A glutamate sat on a helix in the middle of this binding site, between a lysine on one side and a stretch of leucines on the other, so that charged and greasy surfaces lay close together. The target was a DUF1851 domain-containing protein from Vibrio, or possibly one domain of it.

Target sequence: MLLLTPDAGDICKGLATWNWLDFSEKTFLVANLFGDMFFESNEGIYFFDMLEGTLTVIATDKIELQSILNTKQGQEQLLMVSLVIGARDKELMLSENECYDFIIPPCLGGELSVGNLQVLPFRSKLEATGAIYSQINDLPIGTEITSVELART

The starting binder was a helical miniprotein: MARDLDEILEGIKDPEAFFRRLLDALEAFDEDELRELFSEEDFGELFSGSDLSIEEAIELFYEELREGKEDPQAAYYTLQRKIRSRRLRRFRR

A model of the two together, with the target as the first chain:
Amino acid sequence: MLLLTPDAGDICKGLATWNWLDFSEKTFLVANLFGDMFFESNEGIYFFDMLEGTLTVIATDKIELQSILNTKQGQEQLLMVSLVIGARDKELMLSENECYDFIIPPCLGGELSVGNLQVLPFRSKLEATGAIYSQINDLPIGTEITSVELART
Amino acid sequence: MARDLDEILEGIKDPEAFFRRLLDALEAFDEDELRELFSEEDFGELFSGSDLSIEEAIELFYEELREGKEDPQAAYYTLQRKIRSRRLRRFRR
């Protein structure tokens, strides 16, 4: 199974942290195993991407979303299947209300690797990641460039 | 109706075998084997939709690996994150 259906209460409370993104008039469809979420709306299918901290339209309707998720690229880009397989190989298994998470968040320089994966309750990840992105949104535009330069030295 | 996405994903044939071949090749860390794998249509598709040709994407993958001195999977995922960002932008249009 490559999808989650988190409880509506957990979604609602977790998304409260993400107050700069507009979730109004969007209906939750499903989440991937990392807790990223797909929403249906009049404008199309939105993808809430916690890796990038964005909410963007990715398809015109559920039929197009279905077509995308039937491709290897869609499976890798939207469901991160290769990371899921790696996590399972390391016996990181999800229980009820859990999802995969990055020990050091990629938005803070964490590596995109199986060795940087952990399991968290879905709502905990949603709230913690939201808290991180709320602080990043307040930083000067040049901050990310400075961090990259420091990592090179 | 509420099960449409779940039924679609279960109808997708053998996604684990495809991605496991990729992970095994990355772990083996053999440049000739990786180039051969990425020349196959389905694996080459993983790099499509970027501004880069498949060959250019492979060269960037090896550049990431050499500069970071990290494992090949980290280099692969870093490149895939860049491609993912470009694809999601294209879907908005």
């Amino acid at each position: 199974m490559l999808l989650l259906t988190p409880d509506a209460g957990d979604i609602c409370k977790g998304l409260a942290t993400w107050n700069w993104l507009d979730f109004s008039e969007k209906t939750f469809l499903v989440a991937n195993l990392f807790g990223d979420m797909f929403f249906e709306s009049n404008e199309g299918i939105y993808f809430f991407d916690m890796l990038e901290g964005t909410l963007t339209v990715i398809a015109t309707d559920k039929i197009e979303l279905q077509s995308i998720l039937n491709t290897k690229q869609g499976q890798e880009q939207l469901l991160m299947v290769s990371l899921v397989i790696g996590a399972r190989d390391k016996e990181l298994m999800l229980s009820e209300n859990e999802c995969y998470d990055f020990i050091i968040p990629p938005c803070l320089g964490g590596e995109l690797s199986v060795g940087n994966l952990q399991v968290l309750p879905f709502r905990s990840k949603l709230e913690a990641t939201g808290a991180i992105y709320s602080q990043i949104n307040d930083l000067p535009i040049g901050t990310e460039i400075t961090s990259v330069e420091l990592a090179r030295t | 109706m509420a099960r449409d996405l779940d039924e679609i994903l279960e109808g997708i044939k053998d996604p684990e075998a495809f991605f496991r071949r990729l992970l095994d090749a990355l772990e083996a860390f053999d440049e000739d084997e990786l180039r051969e794998l990425f020349s196959e249509e389905d694996f080459g598709e993983l790099f499509s939709g970027s501004d880069l040709s498949i060959e250019e994407a492979i060269e960037l993958f090896y550049e990431e690996l050499r500069e970071g001195k990290e494992d090949p999977q980290a280099a692969y995922y870093t490149l895939q994150r860049k491609i993912r960002s470009r694809r999601l932008r294209r879907f908005r249009r």

Every structure and every effect on binding here was computed, not measured, and reflects how a predicted interface was judged. Each step changed residues of the best binder so far, called the incumbent.

At the outset, the binder's first helix lay against target L3, L29 and V30. Its second helix placed F19 among target K72, Q75, E76 and V81, while its sixth ran past target L112, that central glutamate E76, and Q77 toward F47 and I58.

Relative to the incumbent, the first step, I8A, L23F and E45D, seemed to disfavor complex formation in the prediction. The bulkier F23 left target S82 and I85 for G86 and V114. Shortening the other side chains loosened contact with target Q66 and lost a backbone hydrogen bond to target Q73.

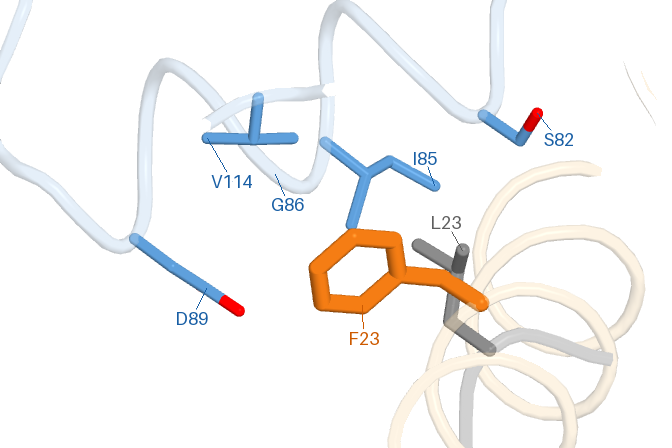
L23F is shown near target S82, I85, G86 and V114, with the old side chain gray, the new one orange and target residues blue. The close-ups each come from a single predicted structure, whose polar contacts are dashed; the description keeps to bonds found in a majority of the models.

In silico, I12M, P15D and Q80D lowered affinity sharply. M12 added target L2, and D15 made a salt bridge with target K72, but the shorter D80 lost its hydrogen bond to target Q77. The binder shifted, and its Y77 let go of target S82. Attractive local gains did not guarantee a better interface.

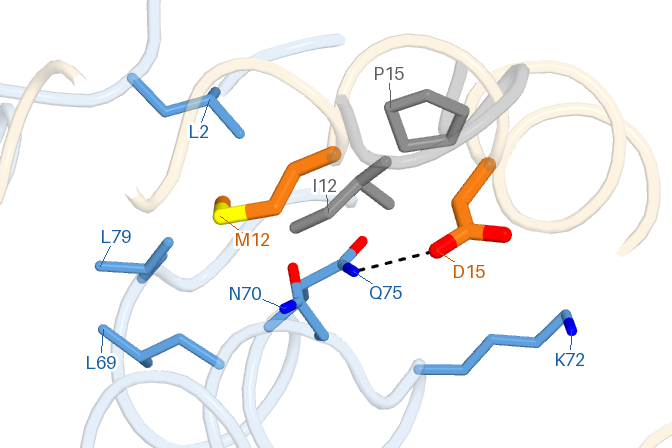
I12M and P15D are shown with target L2, L69, K72 and Q75.

As a result of E45G, Y76F and F91R, predicted affinity decreased. G45 kept the backbone bond to target Q73, which needs no side chain. Without a hydroxyl, F76 lost the hydrogen bond to target E76 and only grazed it, while R91 left target I58.

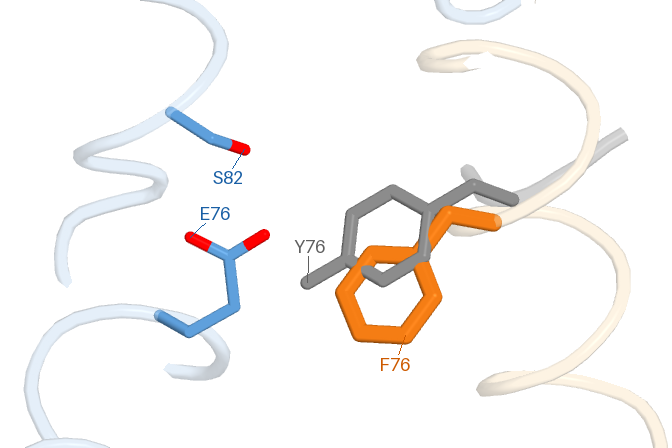
Y76F is shown beside target E76 and S82.

With E16Y, F47V and R84H, modelled affinity probably sank below the incumbent's. Y16 settled against target I85, and V47 lost only a marginal contact. The shorter, mostly neutral H84 gave up salt bridges to target D36 and D49 and contact with L51, keeping only Q77. Losing so much at one position plausibly outweighed the gains.

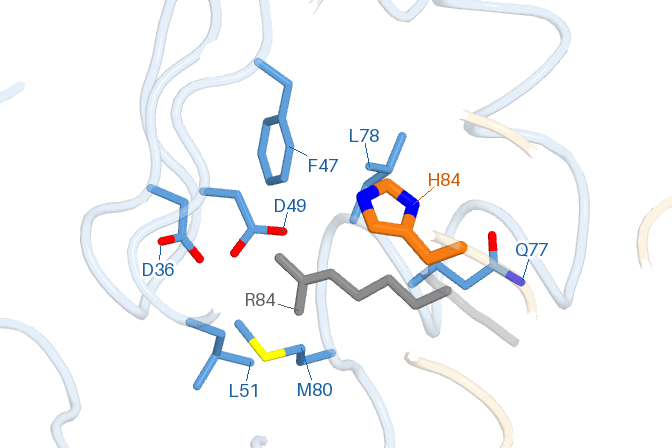
R84H is shown among target D36, D49, L51 and Q77.

The next step, S48Y, Y76H, T78Y and R92I, was predicted to disfavor the complex. H76 still hydrogen-bonded to target E76, but Y48 lost hold of target Q73 and I92 of target T56. The large Y78 merely brushed target G110 and L112, and the binder moved on the surface.

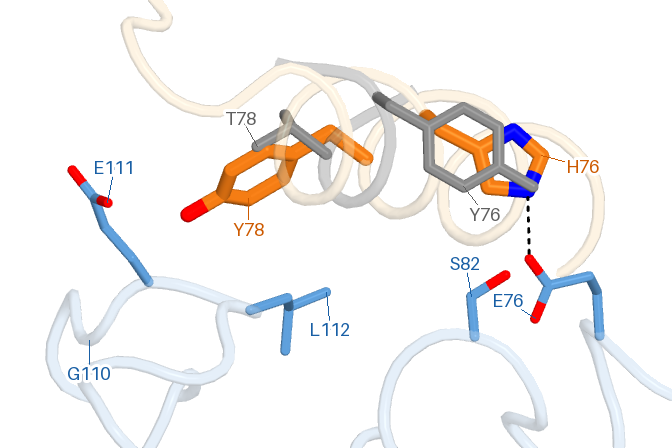
Y76H and T78Y are shown with target E76, G110 and L112.

By computation, F18M, L88Y and F91D lowered affinity. M18 still lay against target K72. Y88 kept target I58 but lost F47, and D91 left I58. Both changes brought polar groups to a hydrophobic patch, which may have suited it poorly.

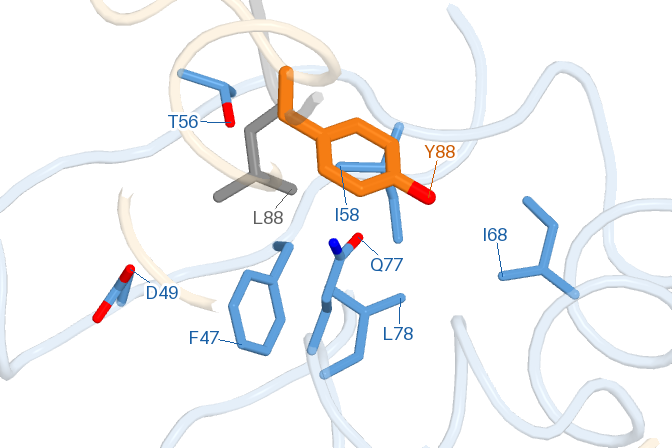
L88Y is shown near target F47 and I58.

After L23F, Y76D and I83V, predicted affinity fell steeply. No reliable bound arrangement emerged, so the new contacts could not be read. One suspect was D76, a negative charge replacing a ring that had hydrogen-bonded to target E76. L23F had also appeared in the weaker first variant.

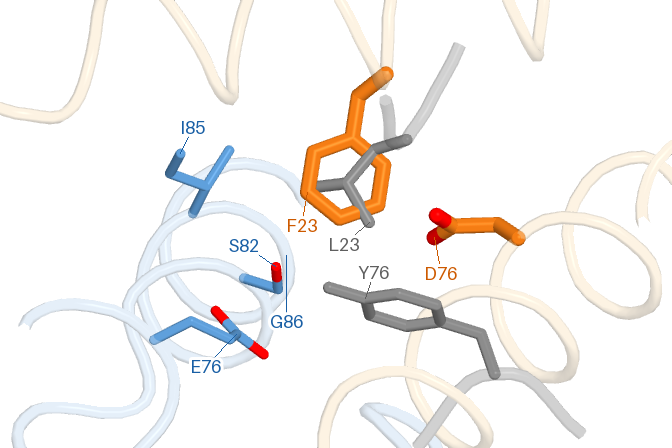
L23F and Y76D are shown with target E76, S82 and I85.

The F19M, R20E and Q80E variant's computed affinity probably sank far below the incumbent's. Again the binder could not be placed with confidence. The changes removed a well-surrounded aromatic ring, reversed the charge that had paired with target D89, and put an acid near target E76. Any of these could have contributed.

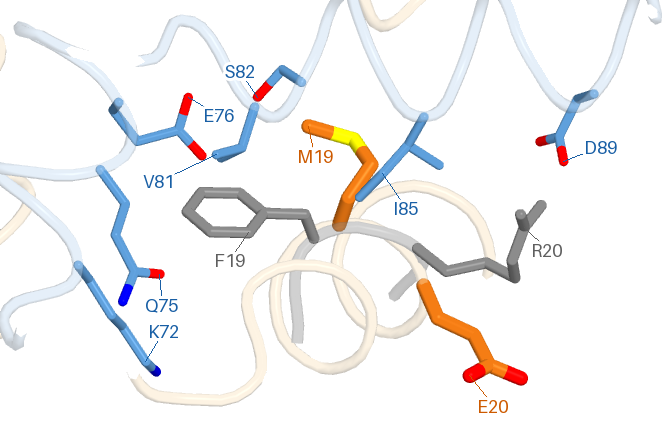
F19M and R20E are shown with target K72, E76, V81 and D89.

Against the incumbent, A74K, R87N and F91V seemed to leave modelled complex formation unaffected. K74 gained a salt bridge to target E111, N87 moved its hydrogen bond from target Q73 to Q77, and V91 lost target I58. These effects either cancelled or mattered little.

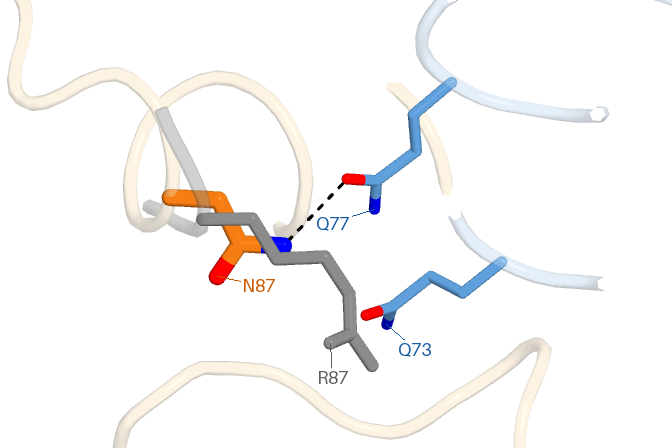
R87N is shown with target Q73 and Q77.

In silico, L9I, E45P and F91R did not appreciably alter affinity. I9 met target L3 as leucine had. P45 lost the bond to target Q73, while R91 found the backbone of target V57 and binder D42 engaged target K72. The ring at position 91 again appeared dispensable.

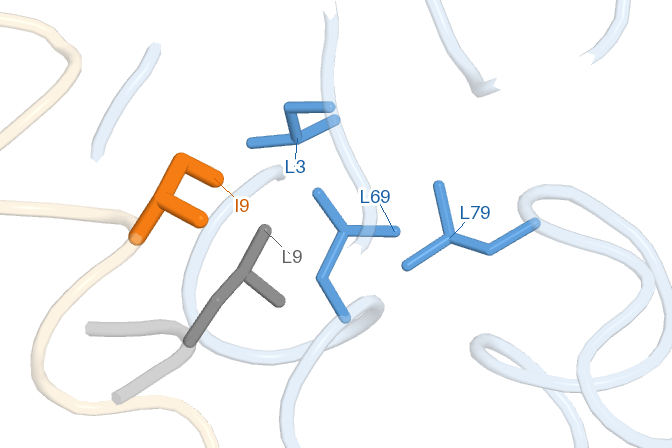
L9I is shown with target L3, L69 and L79.

As a result of F19Y, S48L and R87Q, expected affinity dropped. Y19 added hydrogen bonds to target Q75 and the K72 backbone, and both L48 and Q87 stayed bonded to target Q73. These contacts did not explain the decline, although binder R81 and R84 lost bonds to the target backbone farther away.

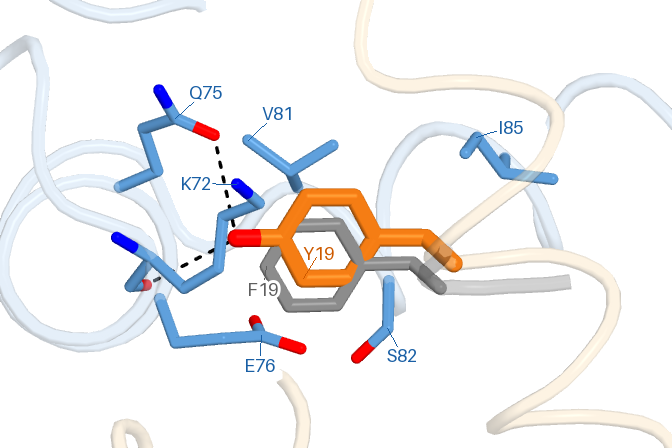
F19Y is shown among target K72, Q75, E76 and V81.

With Y76F, Y77T and R84F, predicted affinity probably rose above the incumbent's. F76 rested against target E76, while the small T77 hydrogen-bonded to target E76 and S82 and kept L112. F84 traded salt bridges for contact with target F47 and L78, a hydrophobic fit that histidine had not achieved. Threonine may have replaced the bond that Y76F removed, which would explain why that change fared better here than before. All three changes were carried forward into a new incumbent.

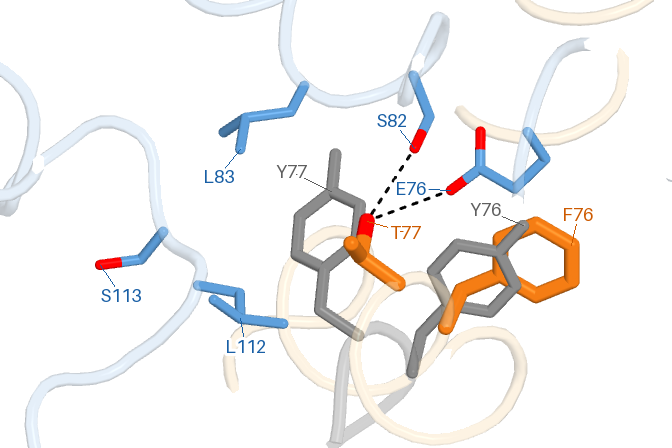
Y77T and Y76F are shown with target E76, S82 and L112.

Relative to that incumbent, L46V, Q73Y and S85R were predicted to disfavor the complex strongly. V46 lost target K72 and its backbone bond to target Q73. Binder Y73 reached target G86 and V114, abandoning S82, L83 and the glutamine's bond to the L112 backbone. A new salt bridge from R85 to target E52 apparently could not compensate.

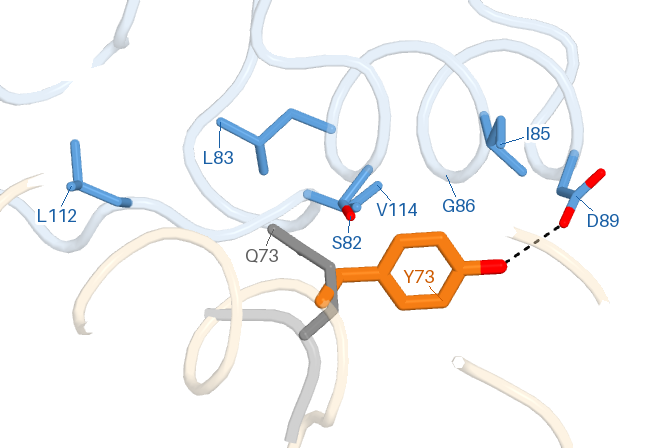
Binder Q73Y is shown with target S82, L83, G86, L112 and V114.

By computation, I8A, G11H and S48V left affinity about where it was. I8 had only been skimming the target in this incumbent, so alanine probably had little to lose. H11 dropped a backbone bond to target N70, while V48 made one to target Q73.

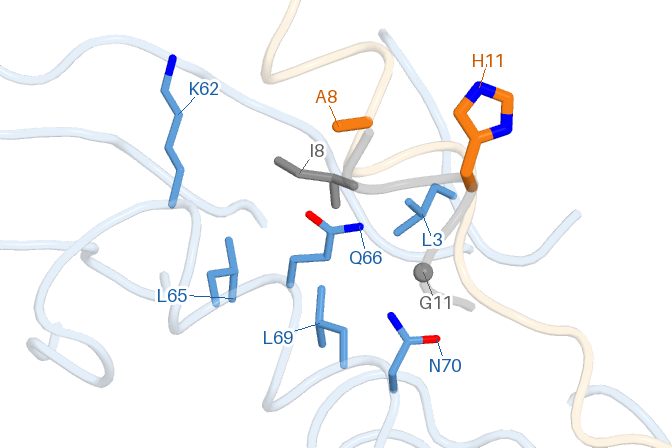
I8A and G11H are shown near target L65, Q66, L69 and N70.

As a result of A2E, L5W, G11T and P15H, predicted affinity increased. The broad ring of W5 covered target L29, V30, K62 and L65, where leucine had met T5 and V30. H15 hydrogen-bonded to the target N70 backbone, which proline cannot do, and lay against K72 and Q75. E2 and T11 made only glancing contacts. W5 and H15 were thus the likelier contributors, though neither was tested alone. This variant became the incumbent.

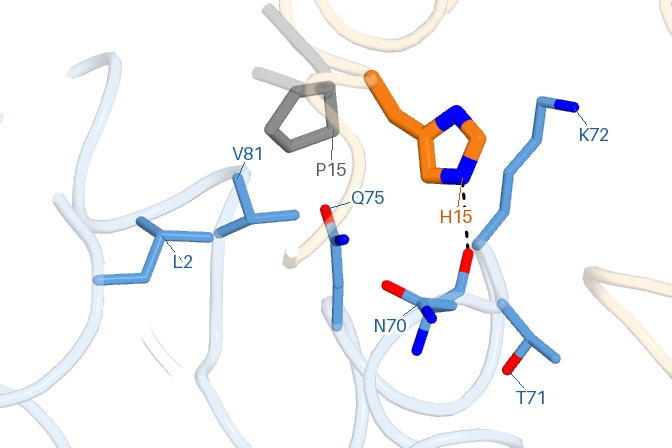
P15H is shown with target N70, K72 and Q75.

The H15P, Q73E, T77Y and Q80M variant's modelled affinity probably fell far below the incumbent's. P15 lost the bond to target N70, and binder E73 sat near the like-charged target D89. Y77 no longer bonded to target E76, nor M80 to target Q77, and the binder shifted. Restoring two original residues was mixed with two new changes, so blame could not be assigned.

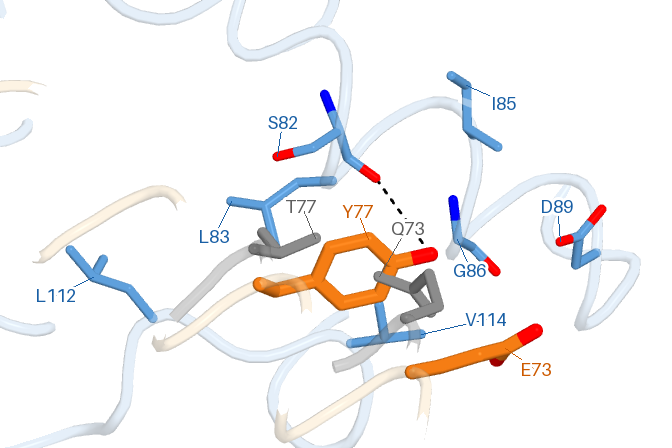
T77Y and Q73E are shown with target S82, L83, D89 and L112, with the old binder laid onto the new pose.

The best design overall combined Y76F, Y77T and R84F with A2E, L5W, G11T and P15H. Its interface was confidently modelled, and its predicted binding was far better than the starting binder's.

Final sequence: MERDWDEILETIKDHEAFFRRLLDALEAFDEDELRELFSEEDFGELFSGSDLSIEEAIELFYEELREGKEDPQAAFTTLQRKIFSRRLRRFRR

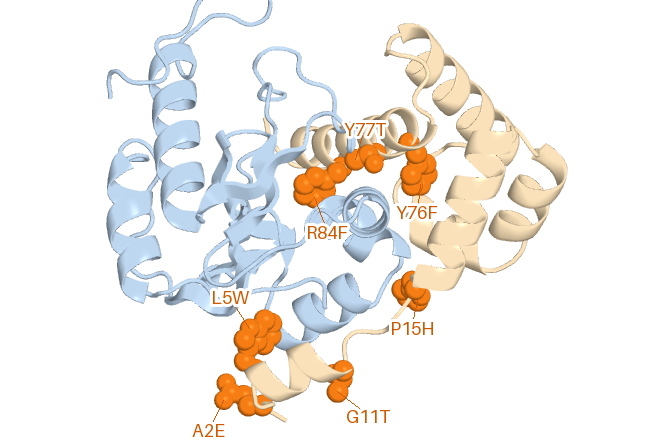
The whole final complex is shown with the target pale blue, the binder pale orange and side chains that differ from the start as orange spheres.

The predictions favored hydrophobic rings at both ends of the site: binder W5 over target L29, V30 and L65, and binder F84 against target F47, I58 and L78. Between them, they favored F19 near target V81, H15 beside the target N70 backbone, and R20 paired with target D89. Around target E76, the preferred combination was a ring at binder position 76 and a small hydrogen-bonding side chain at 77.

The predictions also favored keeping binder Q73, bonded to the target L112 backbone, and binder Q80, bonded to target Q77. Every variant that replaced either fared far worse, though always alongside other changes. Binder positions 45 and 91 appeared more forgiving. The things to avoid were acids near target E76 or D89, extra bulk at binder position 23, and reliance on a new salt bridge to make up for lost packing and hydrogen bonds.